# Side-chain swaps in a minibinder against a Sphingobacteriaceae protein

The target was an RNA polymerase alpha subunit C-terminal domain-containing protein from Sphingobacteriaceae.

Target sequence: MDMISHEEYLEALKKVKLFHLQLEKEIVKVKITDSNAAGKGILELLAQNASNRLFHAVKYFLELETSYRKIPYPSAEDVPVIFFTEEYTIKQLKPVRNLGNSTLVLLNSILRNAGYSTLREF

Starting binder sequence: SRERRRRRERRRFEETVRRAKEILREEGLPPEEIAYADRLFDRIFRRNGYTRFGIHLVVRIARIFVRQYRRFRAQ

Computed backbone of the complex, before any changes:
């Protein structure tokens, strides 16, 4: 194991502290931008505004995503609208069972009418 | 009941923290940095409880941590 100088040690500590400060700045930005919007679940929104067909199509998809740990939420009910719209695109969702083009147009209209960003194409 | 609801909410938050830490380990963060992340998650709990917003913040912090760690390594 190589010995490092006291000066090298102090410089490494400065870099770690800077890294942590950068993380804290990003966390503050997220708290500001995500505040009230992050409280609403995507399935909650769809239960209030979508057909049963659209609701269950998204629910089933998210149940697979959470159970296979593709996203870190422990259940489909935990997934917020803003995470859903940020994580998934139309291209990714089109091949999903019961989420064809016309269904995704309806999903986007529900998102837009509720004041959220719509799904990106790519 | 209220007690069953509280237990479900706590389990959901704790599971999210476990999954977030797994993401950090898979990315290769050292245990000291995962411990630092765990302290951030504890702060989120203290400010937000076991809410959906708290869970969301845990997820977002984990993803920010990965992004910043990748940038740090690439330098």

All structures and binding outcomes described here were computed predictions, not measurements.

Round 1. The binder received glutamate in place of Leu57 and alanine in place of Gln68, both in helix 3. Leu57 had rested against target Lys31, and Gln68 against target Phe19 and Leu23. The pair scored far below the starting design, which remained the baseline. No reliable complex was predicted. Lost packing at either site could have been responsible.

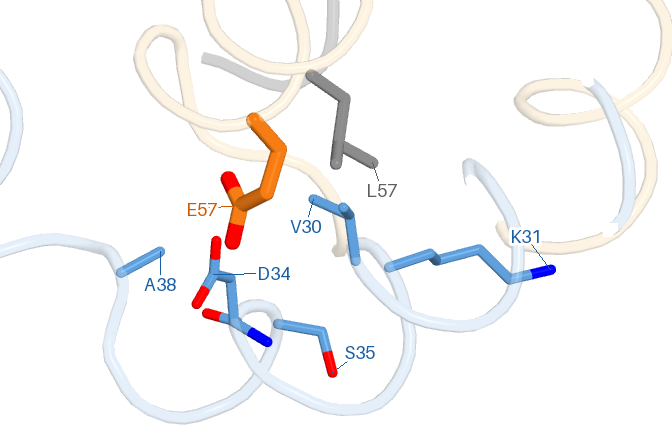
Glutamate in place of binder Leu57 near target Val30, Lys31 and Asp34, with the old side chain gray, the new one orange and target residues blue. In every panel, a dashed line is a polar contact in that particular model; the text goes by what most predictions agree on, which may be fewer bonds.

Round 2. Tryptophan was put in place of Glu33 in helix 2, and histidine in place of Arg60 in helix 3. Glu33 had hydrogen-bonded to target His20, while Arg60 had contacted target Val30 and formed salt bridges with Asp34 and Glu86. The calculation strongly disfavored the combination, and the binder's position became uncertain. Crowding by tryptophan or histidine's poor fit may have contributed.

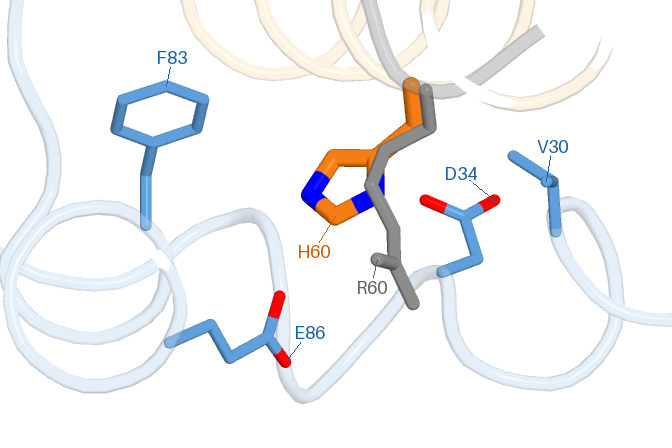
Histidine in place of binder Arg60, with target Val30, Asp34, Phe83 and Glu86.

Round 3. The swaps were isoleucine in place of Arg19 in helix 1 and leucine in place of Tyr36 in helix 2. Arg19 had hydrogen-bonded to the target backbone at Thr66 and Tyr73, and Tyr36 had lain against target His20 while bonding to Glu24. Together they were predicted to impair binding severely, leaving no well-defined complex. Neither new side chain can form hydrogen bonds, a plausible cause of the decline.

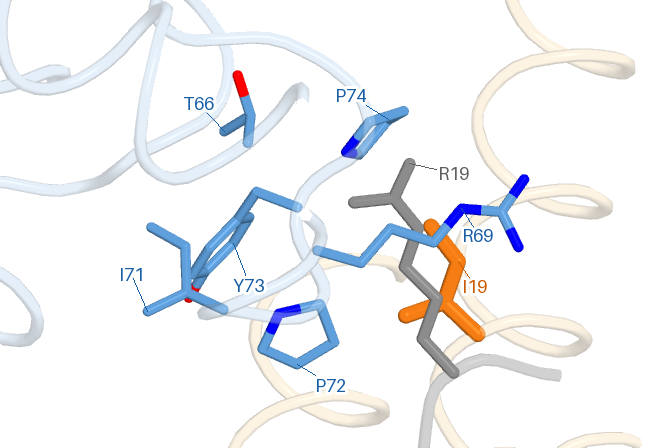
Isoleucine in place of binder Arg19, with target Thr66, Arg69, Pro72, Tyr73 and Pro74.

Round 4. Leucine was tested alone in place of Arg60, the binder's link to target Val30, Asp34 and Glu86. The swap was predicted to be neutral and was not adopted. Leucine kept the Val30 contact without either salt bridge, and binder Ile64 gained contact with target Ile27. Nonpolar packing apparently sufficed at position 60 in this setting.

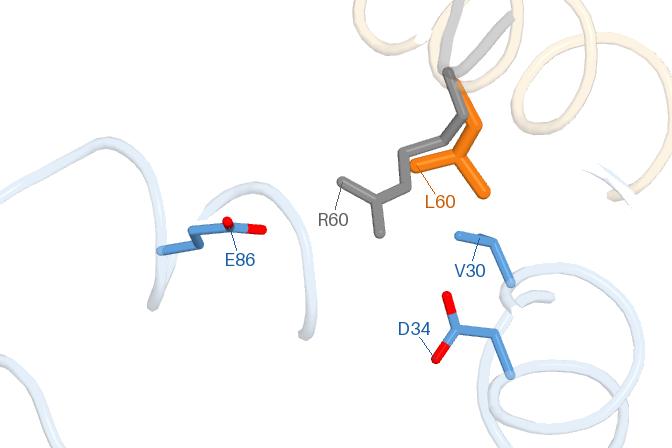
Leucine in place of binder Arg60, with target Val30, Asp34 and Glu86.

Round 5. Lysine went in place of Arg52, early in helix 3. The arginine had touched target Gly39 and Gly41, hydrogen-bonded to the Gly39 backbone and paired with Glu44. This variant scored below the baseline. Lysine only grazed those residues, and salt bridges elsewhere to target Arg69 and Glu26 disappeared. Its single amino group probably could not span the partners reached by arginine's broader guanidinium group.

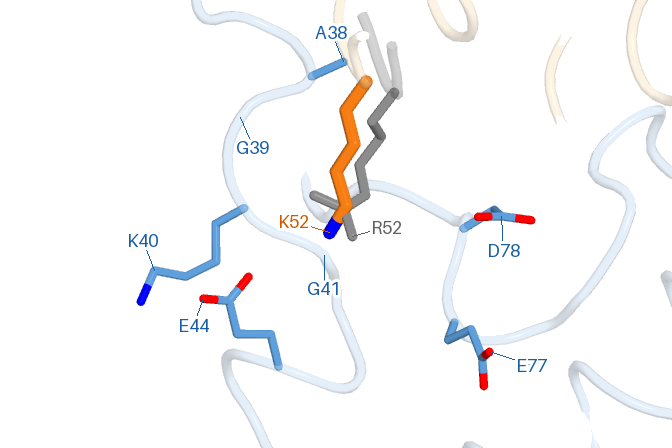
Lysine in place of binder Arg52, with target Gly39, Gly41, Glu44 and Glu77.

Round 6. Lysine was introduced in place of both Arg12 and Arg60. Arg12, in helix 1, had formed a salt bridge with target Asp78, and Arg60 had engaged target Val30, Asp34 and Glu86. The pair was predicted to improve binding and became the baseline. Lys12 kept its salt bridge and also packed against Asp78, while Lys60 retained Val30 and Glu86 but released Asp34. Binder Arg52 gained contacts with target Lys40 and Pro80. The fit may have improved with charge preserved, though neither swap could be credited alone.

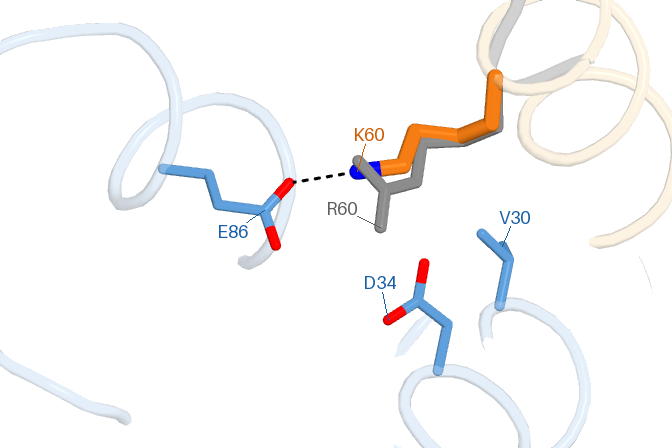
Lysine in place of binder Arg60, with target Val30, Asp34 and Glu86.

Round 7. Methionine was tried in place of Ala62, a helix 3 residue with no consistent target contact. The swap was predicted to be highly deleterious, and no dependable binding arrangement emerged. Interface contacts did not explain this, although a longer side chain might have disturbed the packing of the binder's own helices.

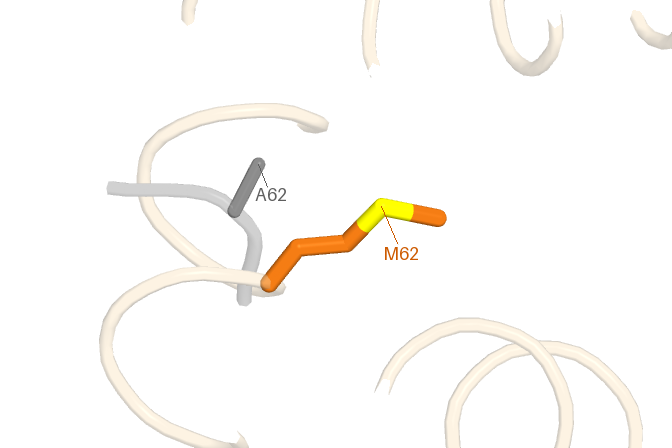
Methionine in place of binder Ala62, with no target residue near enough to show.

Round 8. Glutamate in place of Lys12 reversed the charge of the binder residue paired with target Asp78. The variant scored far below the baseline and could not be placed reliably on the target. Exchanging a salt bridge for repulsion between two carboxylates was the likely cause.

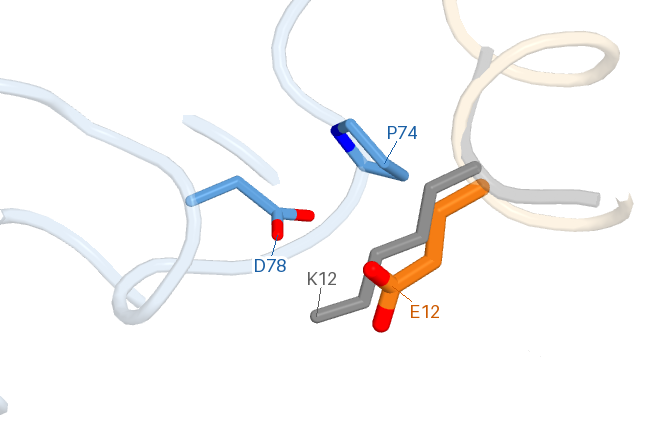
Glutamate in place of binder Lys12, with target Pro74 and Asp78.

Round 9. This round combined glycine in place of Arg43 in helix 2 with methionine in place of Tyr69 in helix 3. Arg43 had formed a salt bridge with target Glu24, whereas Tyr69 had only brushed target Phe19. The pair was predicted to be very harmful, and the binding geometry was unresolved. Glycine removed the charged side chain and may have destabilized its helix, but its effect was not separated from that of methionine.

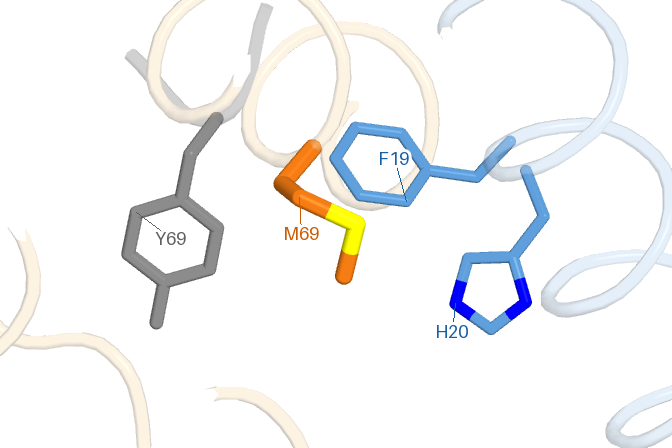
Methionine in place of binder Tyr69, with target Phe19 and His20.

Round 10. The binder was given serine in place of Thr16 and aspartate in place of Glu33. Thr16, in helix 1, had made marginal contact with target Pro72 and Pro74, and Glu33 had bonded to target His20. These swaps were strongly disfavored by the calculation, which gave no trustworthy complex. Aspartate's shorter reach or lower helix propensity may have mattered, but the contacts did not account for so large an effect.

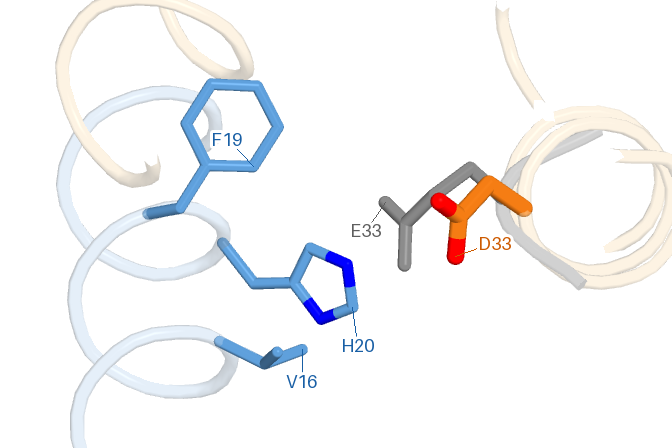
Aspartate in place of binder Glu33, with target Val16, Phe19 and His20.

Round 11. Tyrosine was put in place of His56 in helix 3. The histidine had hydrogen-bonded to target Asp34 and Tyr73 and contacted Ala38, Pro80 and Ile82. The variant scored far above the baseline and replaced it. Tyr56 lay against target Ala38, Ile82 and Phe83 and hydrogen-bonded to Glu86, while binder Thr16, Arg19 and Ala20 made new interactions with target Pro72. The larger ring probably suited this nonpolar patch, with its hydroxyl reaching the neighboring carboxylate.

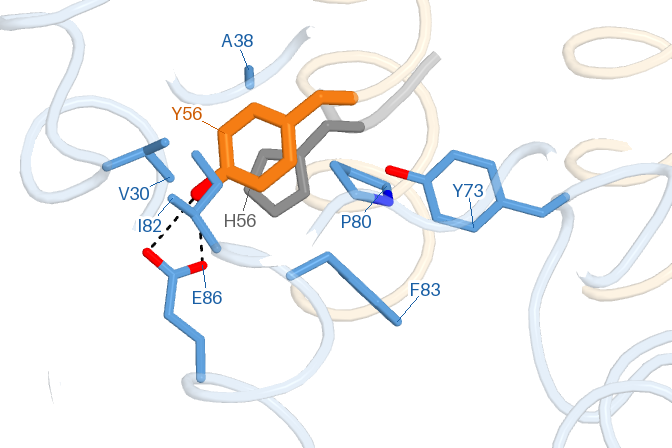
Tyrosine in place of binder His56, with target Ala38, Tyr73, Ile82, Phe83 and Glu86.

Round 12. Leucine in place of Ile23 was paired with lysine in place of Glu33. Ile23, in helix 1, had packed against target loop residues Arg69, Ile71 and Pro72, and Glu33 had bonded to target His20. The combination was predicted to impair binding. Lys33 kept that hydrogen bond and reached target Phe19, but Leu23 only skimmed the loop. Leucine's different branching may have loosened the fit, though the charge reversal could also have contributed.

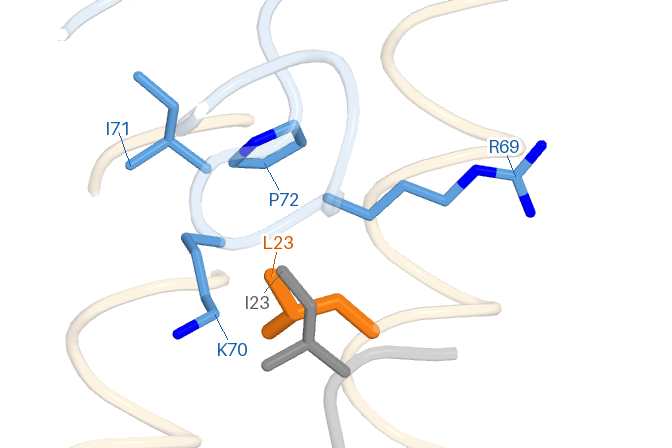
Leucine in place of binder Ile23, with target Arg69, Lys70, Ile71 and Pro72.

Round 13. Helix 3 received phenylalanine in place of Val59 and leucine in place of Lys60. Val59 had sat against target Pro72, Tyr73 and Phe83, while Lys60 had contacted Phe83 and paired with Glu86. The result scored far below the baseline, with no reliable placement of the binder. Because leucine at position 60 had been predicted to be harmless in round 4, crowding by phenylalanine seemed the likelier cause, although the baseline had since changed.

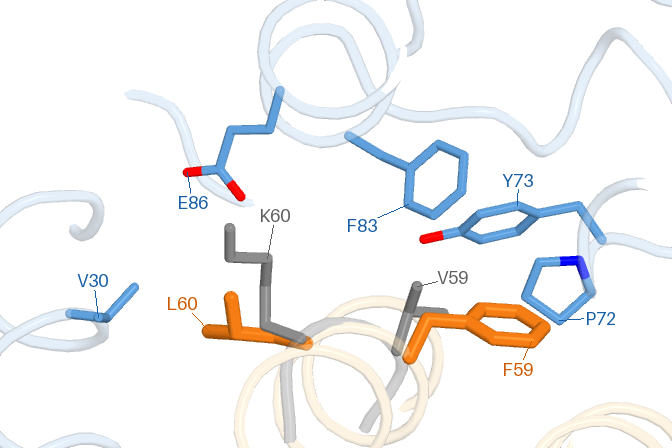
Phenylalanine in place of binder Val59 and leucine in place of Lys60, with target Val30, Pro72, Tyr73, Phe83 and Glu86.

Round 14. Glutamate was tested in place of Ile61, a helix 3 residue that had rested on target Ile27. The calculation heavily disfavored this swap and did not settle on a bound arrangement. A carboxylate at this hydrophobic contact would probably have shed water without gaining a polar partner.

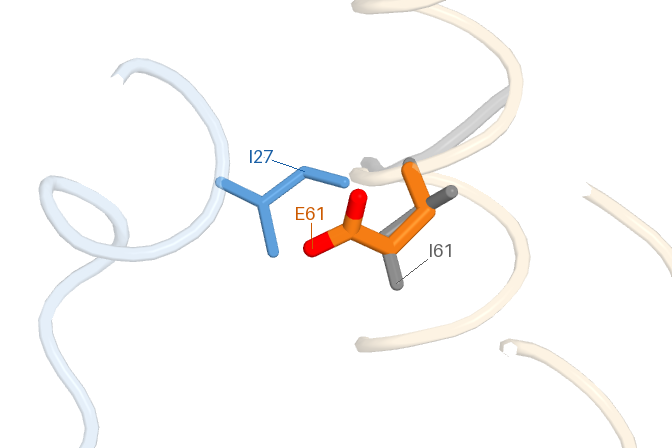
Glutamate in place of binder Ile61, with target Ile27.

Round 15. The binder carried serine in place of Glu33 and tyrosine in place of Lys60. Glu33 had bonded to target His20, and Lys60 had engaged target Phe83 and Glu86. The pair was predicted to be strongly deleterious. Ser33 preserved the hydrogen bond and touched target Phe19, whereas Tyr60 contacted only target Val30. Binder Arg19 and Ala20 also lost interactions with target Pro72. Since the salt bridge at position 60 had earlier been dispensable, tyrosine's bulk may have mattered more than the lost charge, though serine's role was not isolated.

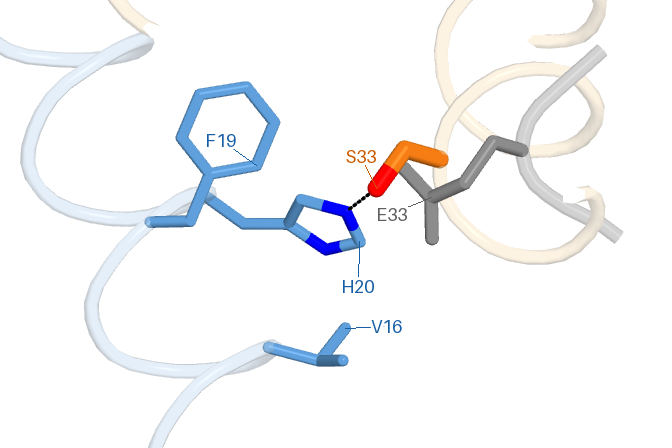
Serine in place of binder Glu33, with target Val16, Phe19 and His20.

Round 16. Lysine went in place of binder Ala62, which by then lightly touched target Pro72. This variant scored far below the baseline. Lys62 packed against Pro72, but binder Tyr56 traded its hydrogen bond with target Glu86 for one with Asp34, and binder Arg47 approached the similarly charged target Lys31. Taken with the methionine result, this suggested that a long side chain could not fit here without disturbing its surroundings.

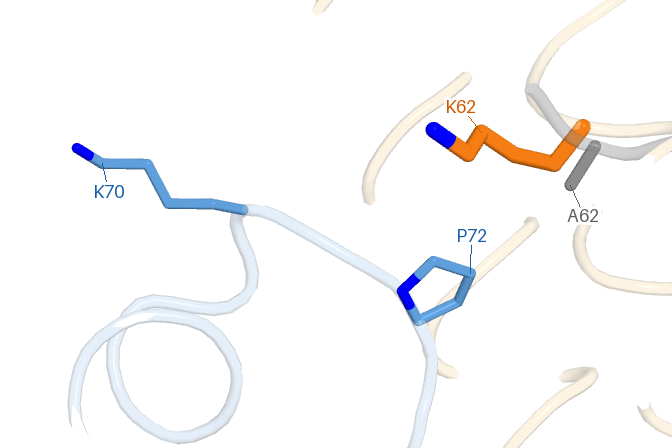
Lysine in place of binder Ala62, with target Lys70 and Pro72.

Round 17. Lysine in place of Arg52 was combined with alanine in place of Val59. Binder Arg52 had touched target Gly39 and bonded to its backbone, and Val59 had contacted target Pro72, Tyr73 and Phe83. The pair was predicted to be beneficial and was carried forward. Lys52 still touched Gly39, without the hydrogen bond, and Ala59 kept valine's partners. Binder Arg63 gained packing against target Phe83 and Glu87, and binder Arg67 formed a salt bridge with Glu87. The smaller alanine may have let helix 3 settle closer. Lysine, disfavored alone in round 5, perhaps cost less now that Arg52 no longer paired with target Glu44, but the two effects were not separated.

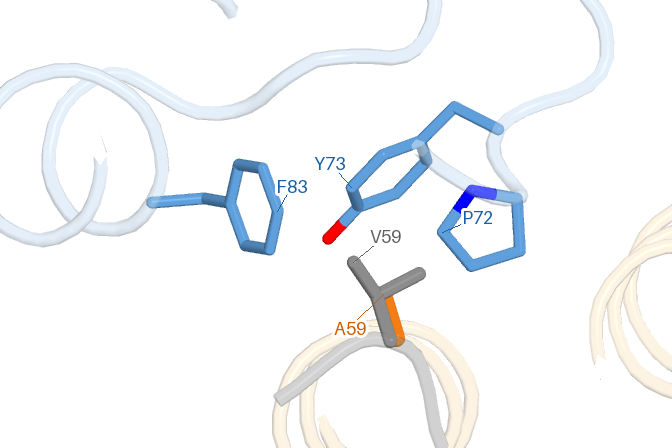
Alanine in place of binder Val59, with target Pro72, Tyr73 and Phe83.

Round 18. Tyrosine was tried in place of binder Lys12, which had contacted target Pro74 and formed a salt bridge with Asp78. The swap was predicted to be neutral, and the baseline stood. Tyr12 packed against both residues and hydrogen-bonded to Asp78 and the backbone of target Ser75. These bonds apparently compensated for the lost charge pair.

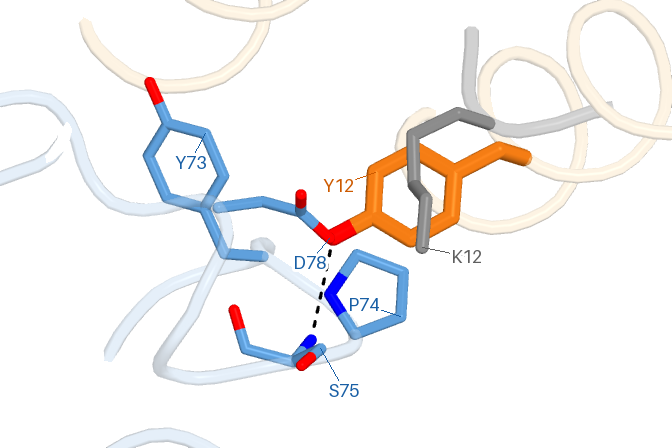
Tyrosine in place of binder Lys12, with target Tyr73, Pro74, Ser75 and Asp78.

The best design came from round 17 and scored far above the start, with a confidently predicted interface. It carried lysine in place of Arg12, Arg52 and Arg60, tyrosine in place of His56, and alanine in place of Val59.

Final binder sequence: SRERRRRRERRKFEETVRRAKEILREEGLPPEEIAYADRLFDRIFRRNGYTKFGIYLVAKIARIFVRQYRRFRAQ

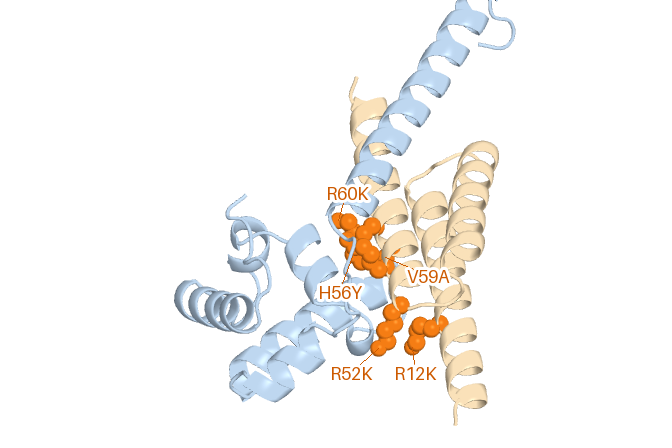
The final complex, with the target pale blue, the binder pale orange and side chains that differ from the start as orange spheres.

Overall, the predictions favored a binder whose helix 3 covered the target's nonpolar surface with side chains of closely matched size. The clearest preference was for tyrosine at position 56, against target Ile82 and Phe83 and bonded to Glu86. The favored helix also had a small residue at 59, alanine at 62 and a hydrophobic residue at 61 facing target Ile27. Lysine at 60 and arginines at 63 and 67 paired with target Glu86 and Glu87, although the charge at 60 appeared optional in the starting design. The choice between arginine and lysine at 52 seemed to depend on context.

On helix 1, the predictions favored a positive or hydrogen-bond-donating side chain at position 12, opposite target Asp78. The best design also retained binder Arg19 and Ile23 along the target's Pro72 loop, and Glu33, Tyr36 and Arg43 of helix 2 as polar partners for target His20 and Glu24, though these positions were tested only in paired swaps. The calculation disfavored glutamate at 12 or 61, long side chains at 62 and, less certainly, aromatic rings at 59 or 60.